Engineer: The target is a cupin-superfamily mannose-6-phosphate isomerase from a Chloroflexota bacterium: MVTEQAVEQMPFSMKTPLLSAGNSFKHLADTSDLWMHVKVYAEGGENALHAHTTEDHAFVVLEGQATFYAGDGSTTVVGKNEGMMIPKGALYNFQSSGEGNLVMLRVGTGTEGNPYKKIGKDDRIGPDGNALPGHDPANKTGAIPGVPVPGKFFAADAPD

The starting nanobody, numbered sequentially along its chain, is: DVQLVESGGGLVQPGGSLRLSCAASGRIDDDYNMGWFRQAPGKAREFVVAIFQGRPKDDAVSLEGRFTISRDNAKNTVYLQINSLRPEDTAVYYCASAFSGISLRFVSESDFLYWGQGTLVTVSS

Predicted starting complex, target first:
Amino acid sequence: MVTEQAVEQMPFSMKTPLLSAGNSFKHLADTSDLWMHVKVYAEGGENALHAHTTEDHAFVVLEGQATFYAGDGSTTVVGKNEGMMIPKGALYNFQSSGEGNLVMLRVGTGTEGNPYKKIGKDDRIGPDGNALPGHDPANKTGAIPGVPVPGKFFAADAPD
Amino acid sequence: DVQLVESGGGLVQPGGSLRLSCAASGRIDDDYNMGWFRQAPGKAREFVVAIFQGRPKDDAVSLEGRFTISRDNAKNTVYLQINSLRPEDTAVYYCASAFSGISLRFVSESDFLYWGQGTLVTVSS
């Protein structure tokens, strides 16, 4: 007498416009536990060092180059086909540091990268261990609206 | 370049319903975040609801399910259905658009590049 709900596979494509300015993302798929998107940066990155208290995030560089900064002041340059795992509690930020657009797959647990979830409590902390409330402009991750280049795509041959 | 024109505002009684429309002059496809904001007299403009890649954002301002966004890509139009209207819903309602880049935790005016001129909704008996 168990009621079954159909659970379906969720195919996705990473084809996404390249940018002349700003940054963007394309949402790929999500569950209650996990989200995936492609991030594109014509410039910039994430602002200040921060850690996610409850979420693991992973990055894979698909095009371009990112420099990741750690809490101890060290840096790691991550290029195409390389990645960075950010476990919960790990301080980090990153900046685009190569030529052209930076394109990354980003996957995480929880809800931060899920654009459909209700704005929840702030789970980011700074290097001092204090909360970094998202409504304070000094703490915003700062989405800069992307400006797509017509007809230019990452993964141009993939389906829409 | 996208131009947005809202329509459908007017005078309604408390408890009534209204559907606002936002017609776009440029193509707005699923890669564009479309949203509604409102500004009551003497107040800051506030986020109401948004839709992205065909799916409403769960983090819209909690308005007890009274506000529903939808998109008709064939008509290049976004709608805001407002039910059970209250006097505090009186505001100018703005449609806004941006190609991706909305903050994952918060939605603000700075996330949007293109704005309509607004349509006034007055809720009065």
């Amino acid at each position: 007498m168990v009621t079954e709900q159909a659970v379906e596979q969720m195919p996705f494509s990473m084809k996404t416009p390249l940018l002349s300015a700003g940054n963007s993302f394309k949402h790929l798929a999500d569950t209650s536990d996990l989200w995936m998107h492609v991030k594109v940066y014509a410039e910039g990155g994430e602002n200040a060092l921060h850690a996610h208290t409850t979420e693991d995030h992973a990055f894979v560089v698909l095009e371009g180059q990112a420099t990741f900064y750690a809490g101890d002041g060290s840096t790691t340059v991550v290029g195409k086909n390389e990645g960075m795992m950010i476990p919960k509690g790990a301080l980090y930020n990153f900046q685009s540091s190569g030529e052209g657009n930076l394109v990354m797959l980003r996957v995480g647990t929880g809800t931060e990268g899920n654009p459909y979830k209700k704005i929840g409590k702030d789970d980011r902390i700074g290097p001092d261990g204090n909360a970094l409330p998202g409504h304070d402009p000094a703490n915003k991750t700062g989405a800069i609206p992307g400006v797509p280049v017509p007809g230019k795509f990452f993964a141009a041959d993939a389906p829409d | 370049d996208v131009q947005l024109v809202e329509s459908g505002g007017g005078l309604v009684q408390p408890g009534g319903s209204l559907r606002l429309s936002c017609a776009a002059s440029g193509r707005i496809d699923d890669d564009y975040n479309m949203g509604w904001f409102r500004q009551a007299p003497g107040k800051a403009r506030e986020f109401v609801v948004a839709i992205f890649q065909g799916r409403p954002k769960d983090d819209a301002v909690s308005l007890e399910g009274r506000f529903t966004i939808s998109r008709d890509n064939a008509k290049n139009t976004v709608y805001l259905q407002i039910n059970s209207l209250r006097p505090e819903d009186t505001a100018v309602y703005y449609c806004a658009s941006a190609f991706s880049g909305i903050s994952l935790r918060f939605v603000s005016e700075s996330d949007f590049l293109y704005w309509g001129q607004g349509t006034l909704v007055t809720v009065s008996s």

Every structure and change in binding discussed here is computed rather than measured.

The first variant makes D59W in CDR2, with L104H and V107Y in CDR3. D59 rests against target I119, which V107 grazes, and L104 lies against target F25, H37, E112 and G113. What happens?

Analyst: Predicted affinity is much lower, and no reliable pose emerges. A polar histidine may suit the surface around target F25 less well than leucine, but either new aromatic could also interfere.

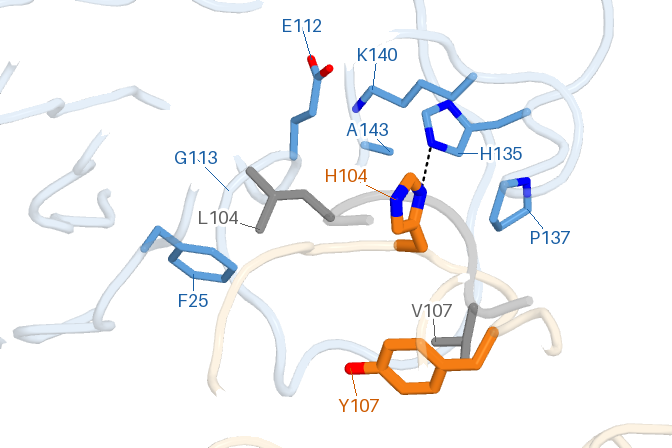
L104H and V107Y, with old side chains gray and new ones orange, near target F25, E112 and K140 in blue. Dashes in these pictures mark polar contacts in a single prediction; the description keeps to bonds found in a majority of the models.

Engineer: What about R55Q, K57Y and F106S? R55 forms a salt bridge with target D30, K57 hydrogen-bonds to the target P115 backbone, and both touch target Y116. F106 meets target I119 and G134.

Analyst: This variant has lower predicted affinity. S106 gains hydrogen bonds to target G134 and K140, but Q55 loses the salt bridge and Y57 has no stable contact. The CDR2 losses probably outweigh the gain.

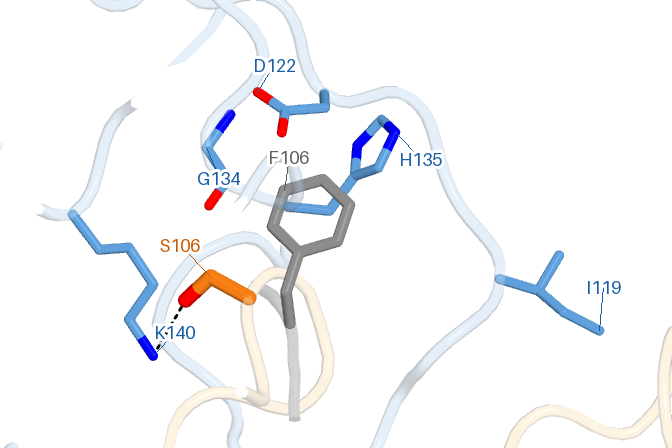
F106S beside target I119, G134, H135 and K140.

Engineer: Now R55Y, F99R and G101A. R55 pairs with target D30. In CDR3, F99 sits against target P17, L19, S24 and P148, while G101 skims target N23 to F25.

Analyst: Predicted affinity is far lower, with no dependable pose to inspect. Putting a charge into the largely nonpolar site of F99 is one plausible cause.

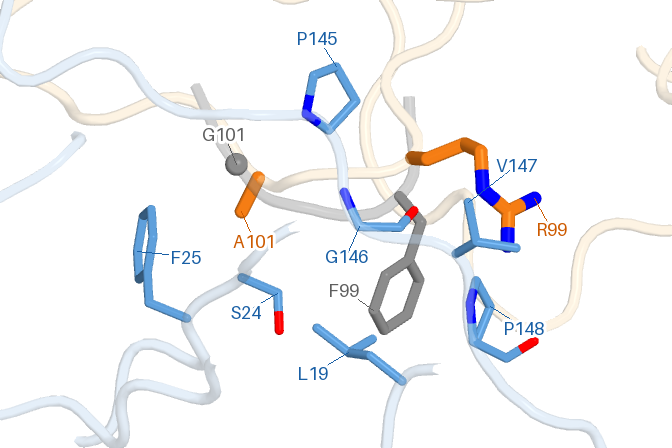
F99R and G101A, laid onto the earlier pose, near target L19, F25 and P148.

Engineer: And D58V, I102V, L104I and R105F? D58 shares a backbone hydrogen bond with target Y116, I102 brushes target F25 and A143, and the contacts of both L104 and R105 include target E112.

Analyst: They give lower predicted affinity. I104 and F105 stay on the target, but V58 disengages and binder F52 stops packing against target F25 and Y116. A loosened CDR2 may be responsible.

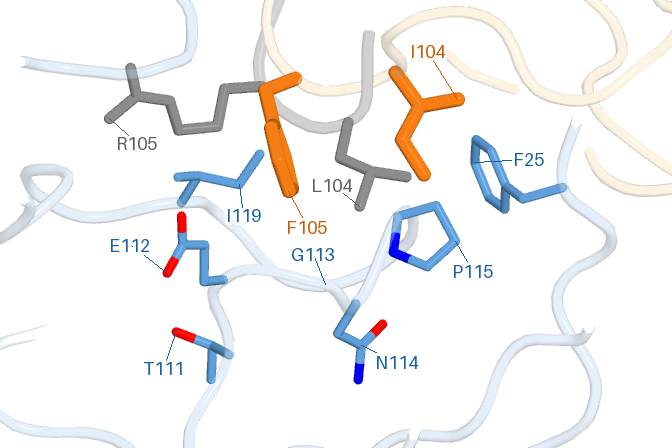
R105F and L104I near target F25, E112 and P115, with the old binder laid onto the new pose.

Engineer: Suppose K57Y and F106S come with S100G. K57 contacts target P115 and Y116, and F106 target I119 and G134. S100 touches target S24 and hydrogen-bonds to the target F25 backbone.

Analyst: Predicted affinity is higher, so this replaces the starting design as the incumbent. Y57 leans on target Y116, S106 touches target H135 and makes a backbone hydrogen bond with target K140, and G100 only grazes target F25. The earlier variant with this pair carried R55Q instead of S100G, so keeping the arginine, adding a flexible glycine, or both may make the difference.

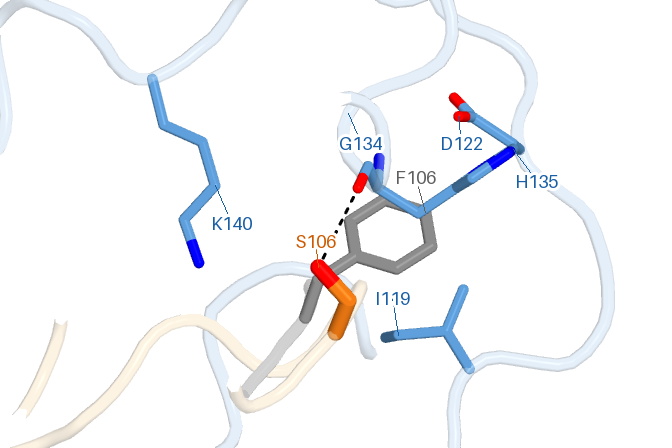
F106S among target G134, H135 and K140.

Engineer: From that incumbent, take Y32P, D59A and R105A. Y32 in CDR1 brushes target P148, and D59 has no stable partner. R105 now bonds to the target K121 backbone, touches target D122 and G134, and pairs with target D123.

Analyst: Predicted affinity is much lower, and the binder cannot be placed reliably. Alanine cannot make the arginine's polar contacts, and proline may distort CDR1, but these effects are not separated.

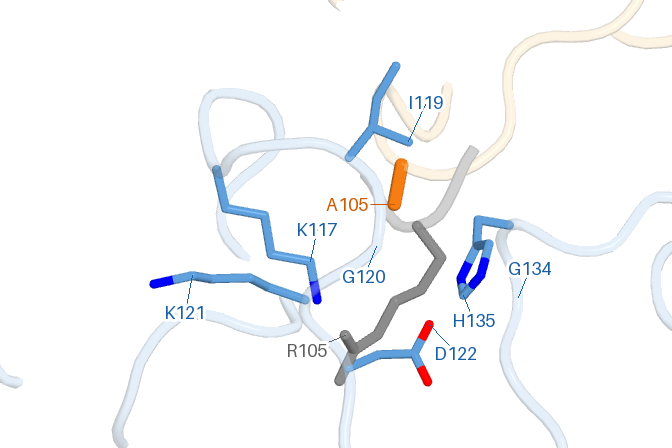
R105A near target K121, D122 and G134.

Engineer: How do Y32W, F52E, F99M and S103D fare? F52 in CDR2 holds target P115 and Y116, and F99 covers the patch around target P17. Y32 grazes target P148, and S103 target K140.

Analyst: Their predicted affinity is far lower. W32 and M99 both reach target P148, but the pose moves, E52 has no lasting contact, and binder Y57 leaves target Y116. A carboxylate probably replaces the ring at 52 poorly against proline and tyrosine.

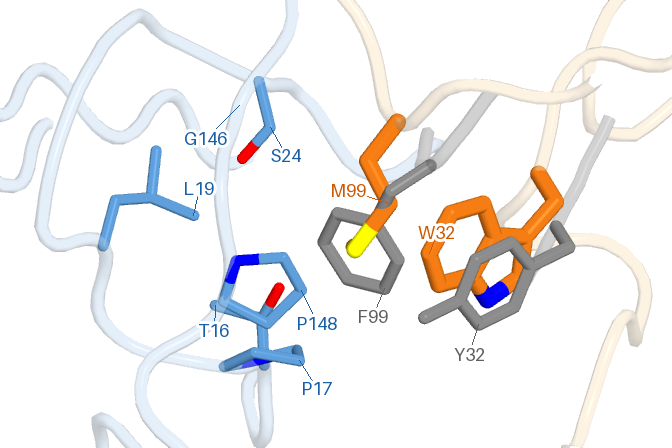
F99M and Y32W near target P17, L19, S24 and P148.

Engineer: Consider S103D, R105Y and D111S, all in CDR3. S103 skims target K140, D111 forms a salt bridge with it, and R105 engages target K121 to D123.

Analyst: Here predicted affinity is lower. Y105 lies against target D122 and R124, while D103 and S111 make only glancing contacts. Losing two salt bridges may be the cost, along with fewer CDR2 contacts.

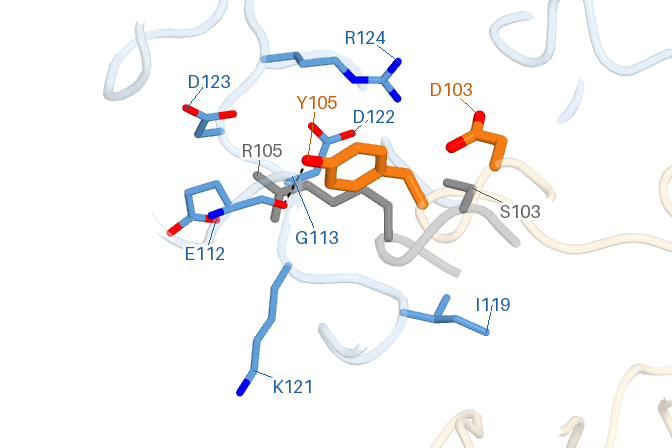
R105Y and S103D beside target D122, D123 and R124.

Engineer: What of F99M, L104F, S108D and S110T? F99 touches target P17, L19, S24 and P148, and L104 target G113 to P115 and I119. S108 brushes target K140, and S110 target P145.

Analyst: Predicted affinity is much lower, despite a salt bridge from D108 to target K140. M99 gives up target L19 and S24, F104 moves toward target F25 and H37, and binder G101 loses its backbone bond to F25. Methionine may cover its patch less fully than a flat ring, and the larger F104 may displace the loop.

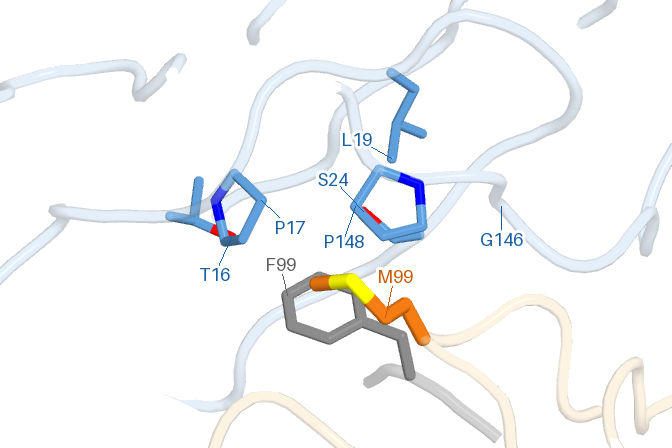
F99M against target P17, L19, S24 and P148.

Engineer: Next are F52Y, D58Y, G101L and R105G. F52 contacts target P115 and Y116, D58 has no stable partner, G101 shares a backbone bond with target F25, and R105 engages target K121 to D123.

Analyst: Predicted affinity is higher, and this becomes the incumbent. In a shifted pose, Y52 hydrogen-bonds to the target H27 backbone, and L101 keeps its backbone bond while covering target F25 and P115. The G105 backbone bonds to target K118, and Y58 grazes target I119. The added hydroxyl and nonpolar burial plausibly offset the lost arginine contacts, though no substitution is isolated.

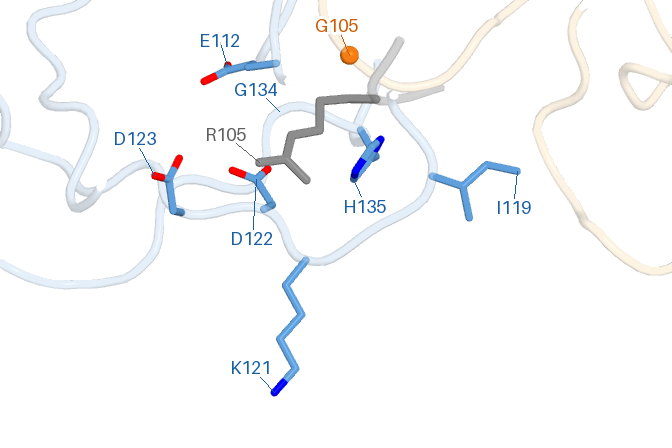
R105G near target K121, D122, D123 and G134.

Engineer: On that design, try Q53E, R55V, Y57L and I102P. Q53 bonds to the target H27 backbone, R55 pairs with target D30, and R55 and Y57 touch target Y116. I102 now meets target A143 and P145.

Analyst: The result is far lower predicted affinity, without a trustworthy pose. Removing a positive charge and adding a negative one near target D30 may create repulsion, and proline could strain CDR3.

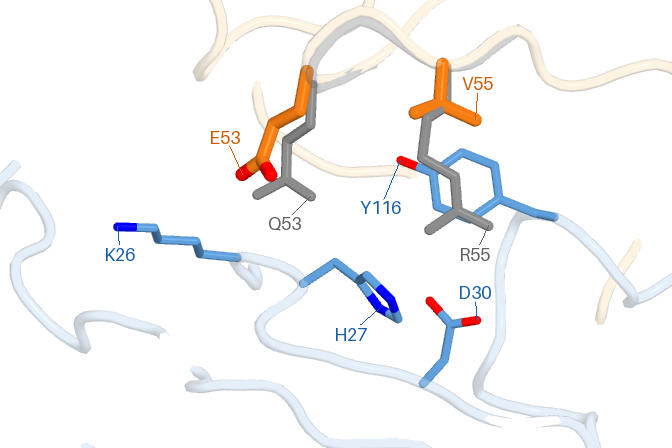
Q53E and R55V, laid onto the earlier pose, near target H27, D30 and Y116.

Engineer: And Y52W, L104H, V107F and L113H? Y52 bonds to target H27 and Y116, and L104 covers target F25, E112 and G113. V107 skims target K118 and K140, and binder L113 in CDR3 rests on target P145.

Analyst: Predicted affinity is much lower, although all four new residues touch the target. W52 lacks the hydrogen bond to target H27, and binder S103 and S106 lose theirs to target K140. The extra aromatic bulk apparently cannot replace those bonds.

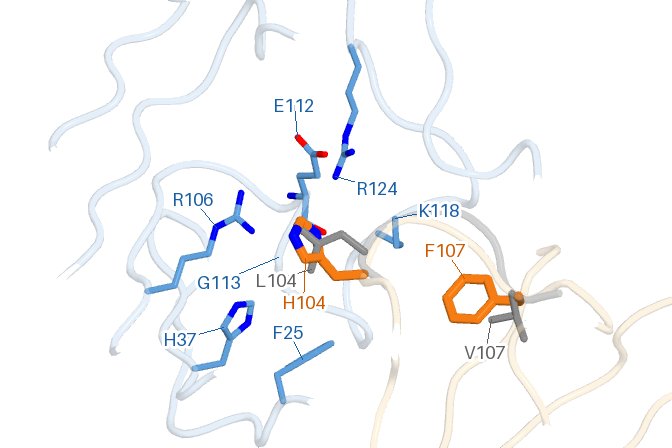
L104H and V107F near target F25, R106, E112 and K118.

Engineer: What happens with Y32L, R55S and L113Y? Y32 brushes target P148, R55 contacts target D30 and Y116, and L113 touches target P145.

Analyst: No reliable pose forms, and predicted affinity is far lower. Serine cannot supply the salt bridge, but there are no contacts to show which substitution matters most.

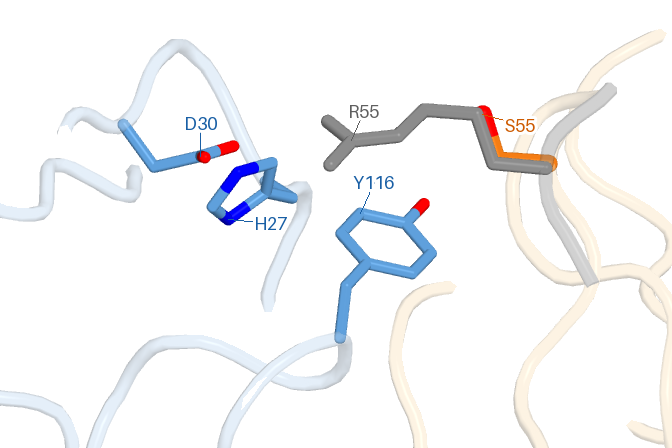
R55S, laid onto the earlier pose, beside target H27, D30 and Y116.

Engineer: Take Y52G, S103K and L104W. Y52 bonds to target H27 and Y116, S103 bonds to target K140, and L104 sits against target F25, E112 and G113.

Analyst: Predicted affinity is again much lower, with the placement uncertain. Glycine removes the ring, lysine may be repelled by target K140, and tryptophan may be too large. Any of these could contribute.

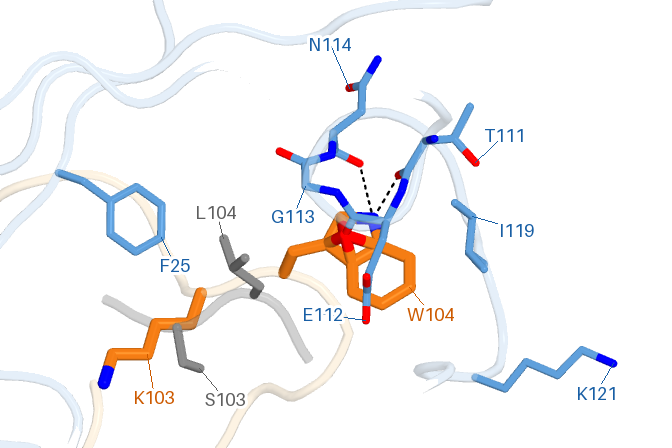
L104W and S103K near target F25, E112 and G113.

Engineer: How about R55Y, L104I and V107I? R55 holds target D30 and Y116, L104 covers target F25, E112 and G113, and V107 grazes target K118 and K140.

Analyst: Predicted affinity is about unchanged, so the incumbent stays. The pose shifts, Y55 keeps only target Y116, I104 touches target F25, G113 and P115, and I107 has no stable contact. Binder D31 gains a salt bridge to target K26, which may compensate for the one lost.

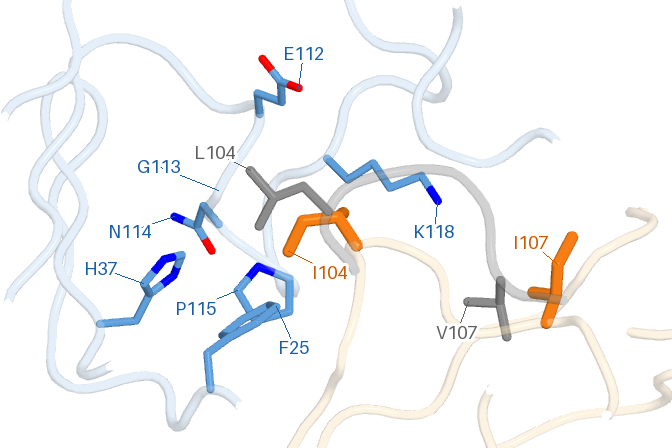
L104I and V107I near target F25, G113, P115 and K118.

Engineer: Now I102S, S103D and L104P. I102 lies against target A143 and P145, S103 bonds to target K140, and L104 touches target F25, E112 and G113.

Analyst: This variant has higher predicted affinity and becomes the incumbent. S102 makes only light contact, D103 rests against target K140, and P104 keeps target E112. Elsewhere, binder D31 pairs with target K26 and binder A98 meets target P145. The thinner local contacts do not explain the gain, but proline may stiffen the loop and aspartate may complement the lysine's charge.

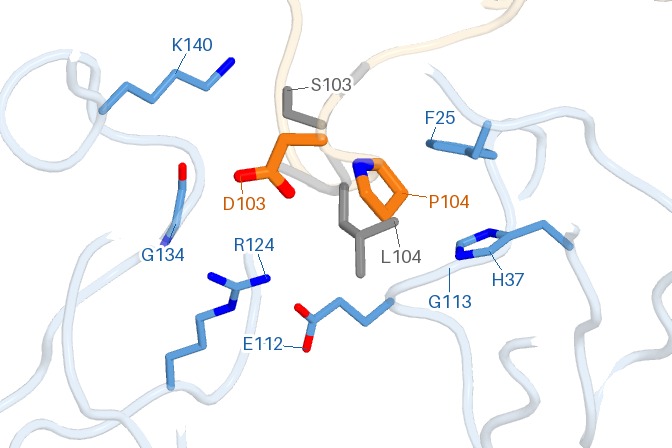
L104P and S103D near target F25, E112 and K140.

Engineer: From there, what about Y32H, R55S and S106Y? Y32 skims target P148, R55 contacts target D30 and Y116, and S106 touches target H135.

Analyst: Predicted affinity is lower. H32 disengages, Y106 keeps target H135, and S55 keeps target Y116 but loses the salt bridge. Binder Y57 also leaves target Y116, and binder F99 leaves target P148. These losses probably outweigh a new salt bridge between binder D103 and target K140.

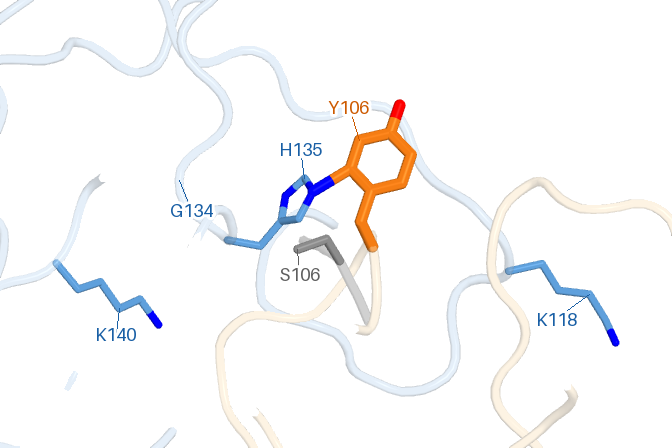
S106Y beside target G134, H135 and K140.

Engineer: Which design is best overall?

Analyst: It is the incumbent that combines K57Y, S100G and F106S, then F52Y, D58Y, G101L and R105G, then I102S, S103D and L104P. Its predicted affinity is far higher than the starting design's, and its interface is modelled with confidence. Its sequence is: DVQLVESGGGLVQPGGSLRLSCAASGRIDDDYNMGWFRQAPGKAREFVVAIYQGRPYYDAVSLEGRFTISRDNAKNTVYLQINSLRPEDTAVYYCASAFGLSDPGSVSESDFLYWGQGTLVTVSS

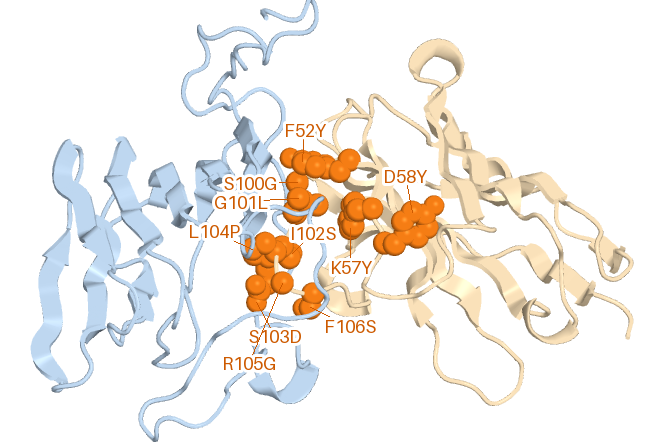
The final complex, with the target pale blue, the binder pale orange and side chains that differ from the start as orange spheres.

Engineer: What does this target want from a binder?

Analyst: Substitutions come in groups, so individual preferences are inferences. In CDR2, the predictions favor tyrosine at 52 and glutamine at 53 to bond with the target H27 backbone, tyrosine at 57 against target Y116, and arginine at 55 facing target D30, though tyrosine at 55 is tolerated in one combination. In CDR1, an aspartate at 31 pairs with target K26.

In CDR3, they favor nonpolar side chains on the target's rings: phenylalanine at 99 on P17 and P148, leucine at 101 on F25 and P115, and alanine at 98 and leucine at 113 on P145. Aspartates at 103 and 111 face target K140, with compact residues at 100, 102 and 104 to 106.

They disfavor combinations that remove the ring at 52 or 99, put histidine or a larger aromatic at 104, or shorten 55 to serine or valine. Context matters too: K57Y, F106S and S103D each appear in variants with both higher and lower predicted affinity, so the predictions favor them only with suitable partners.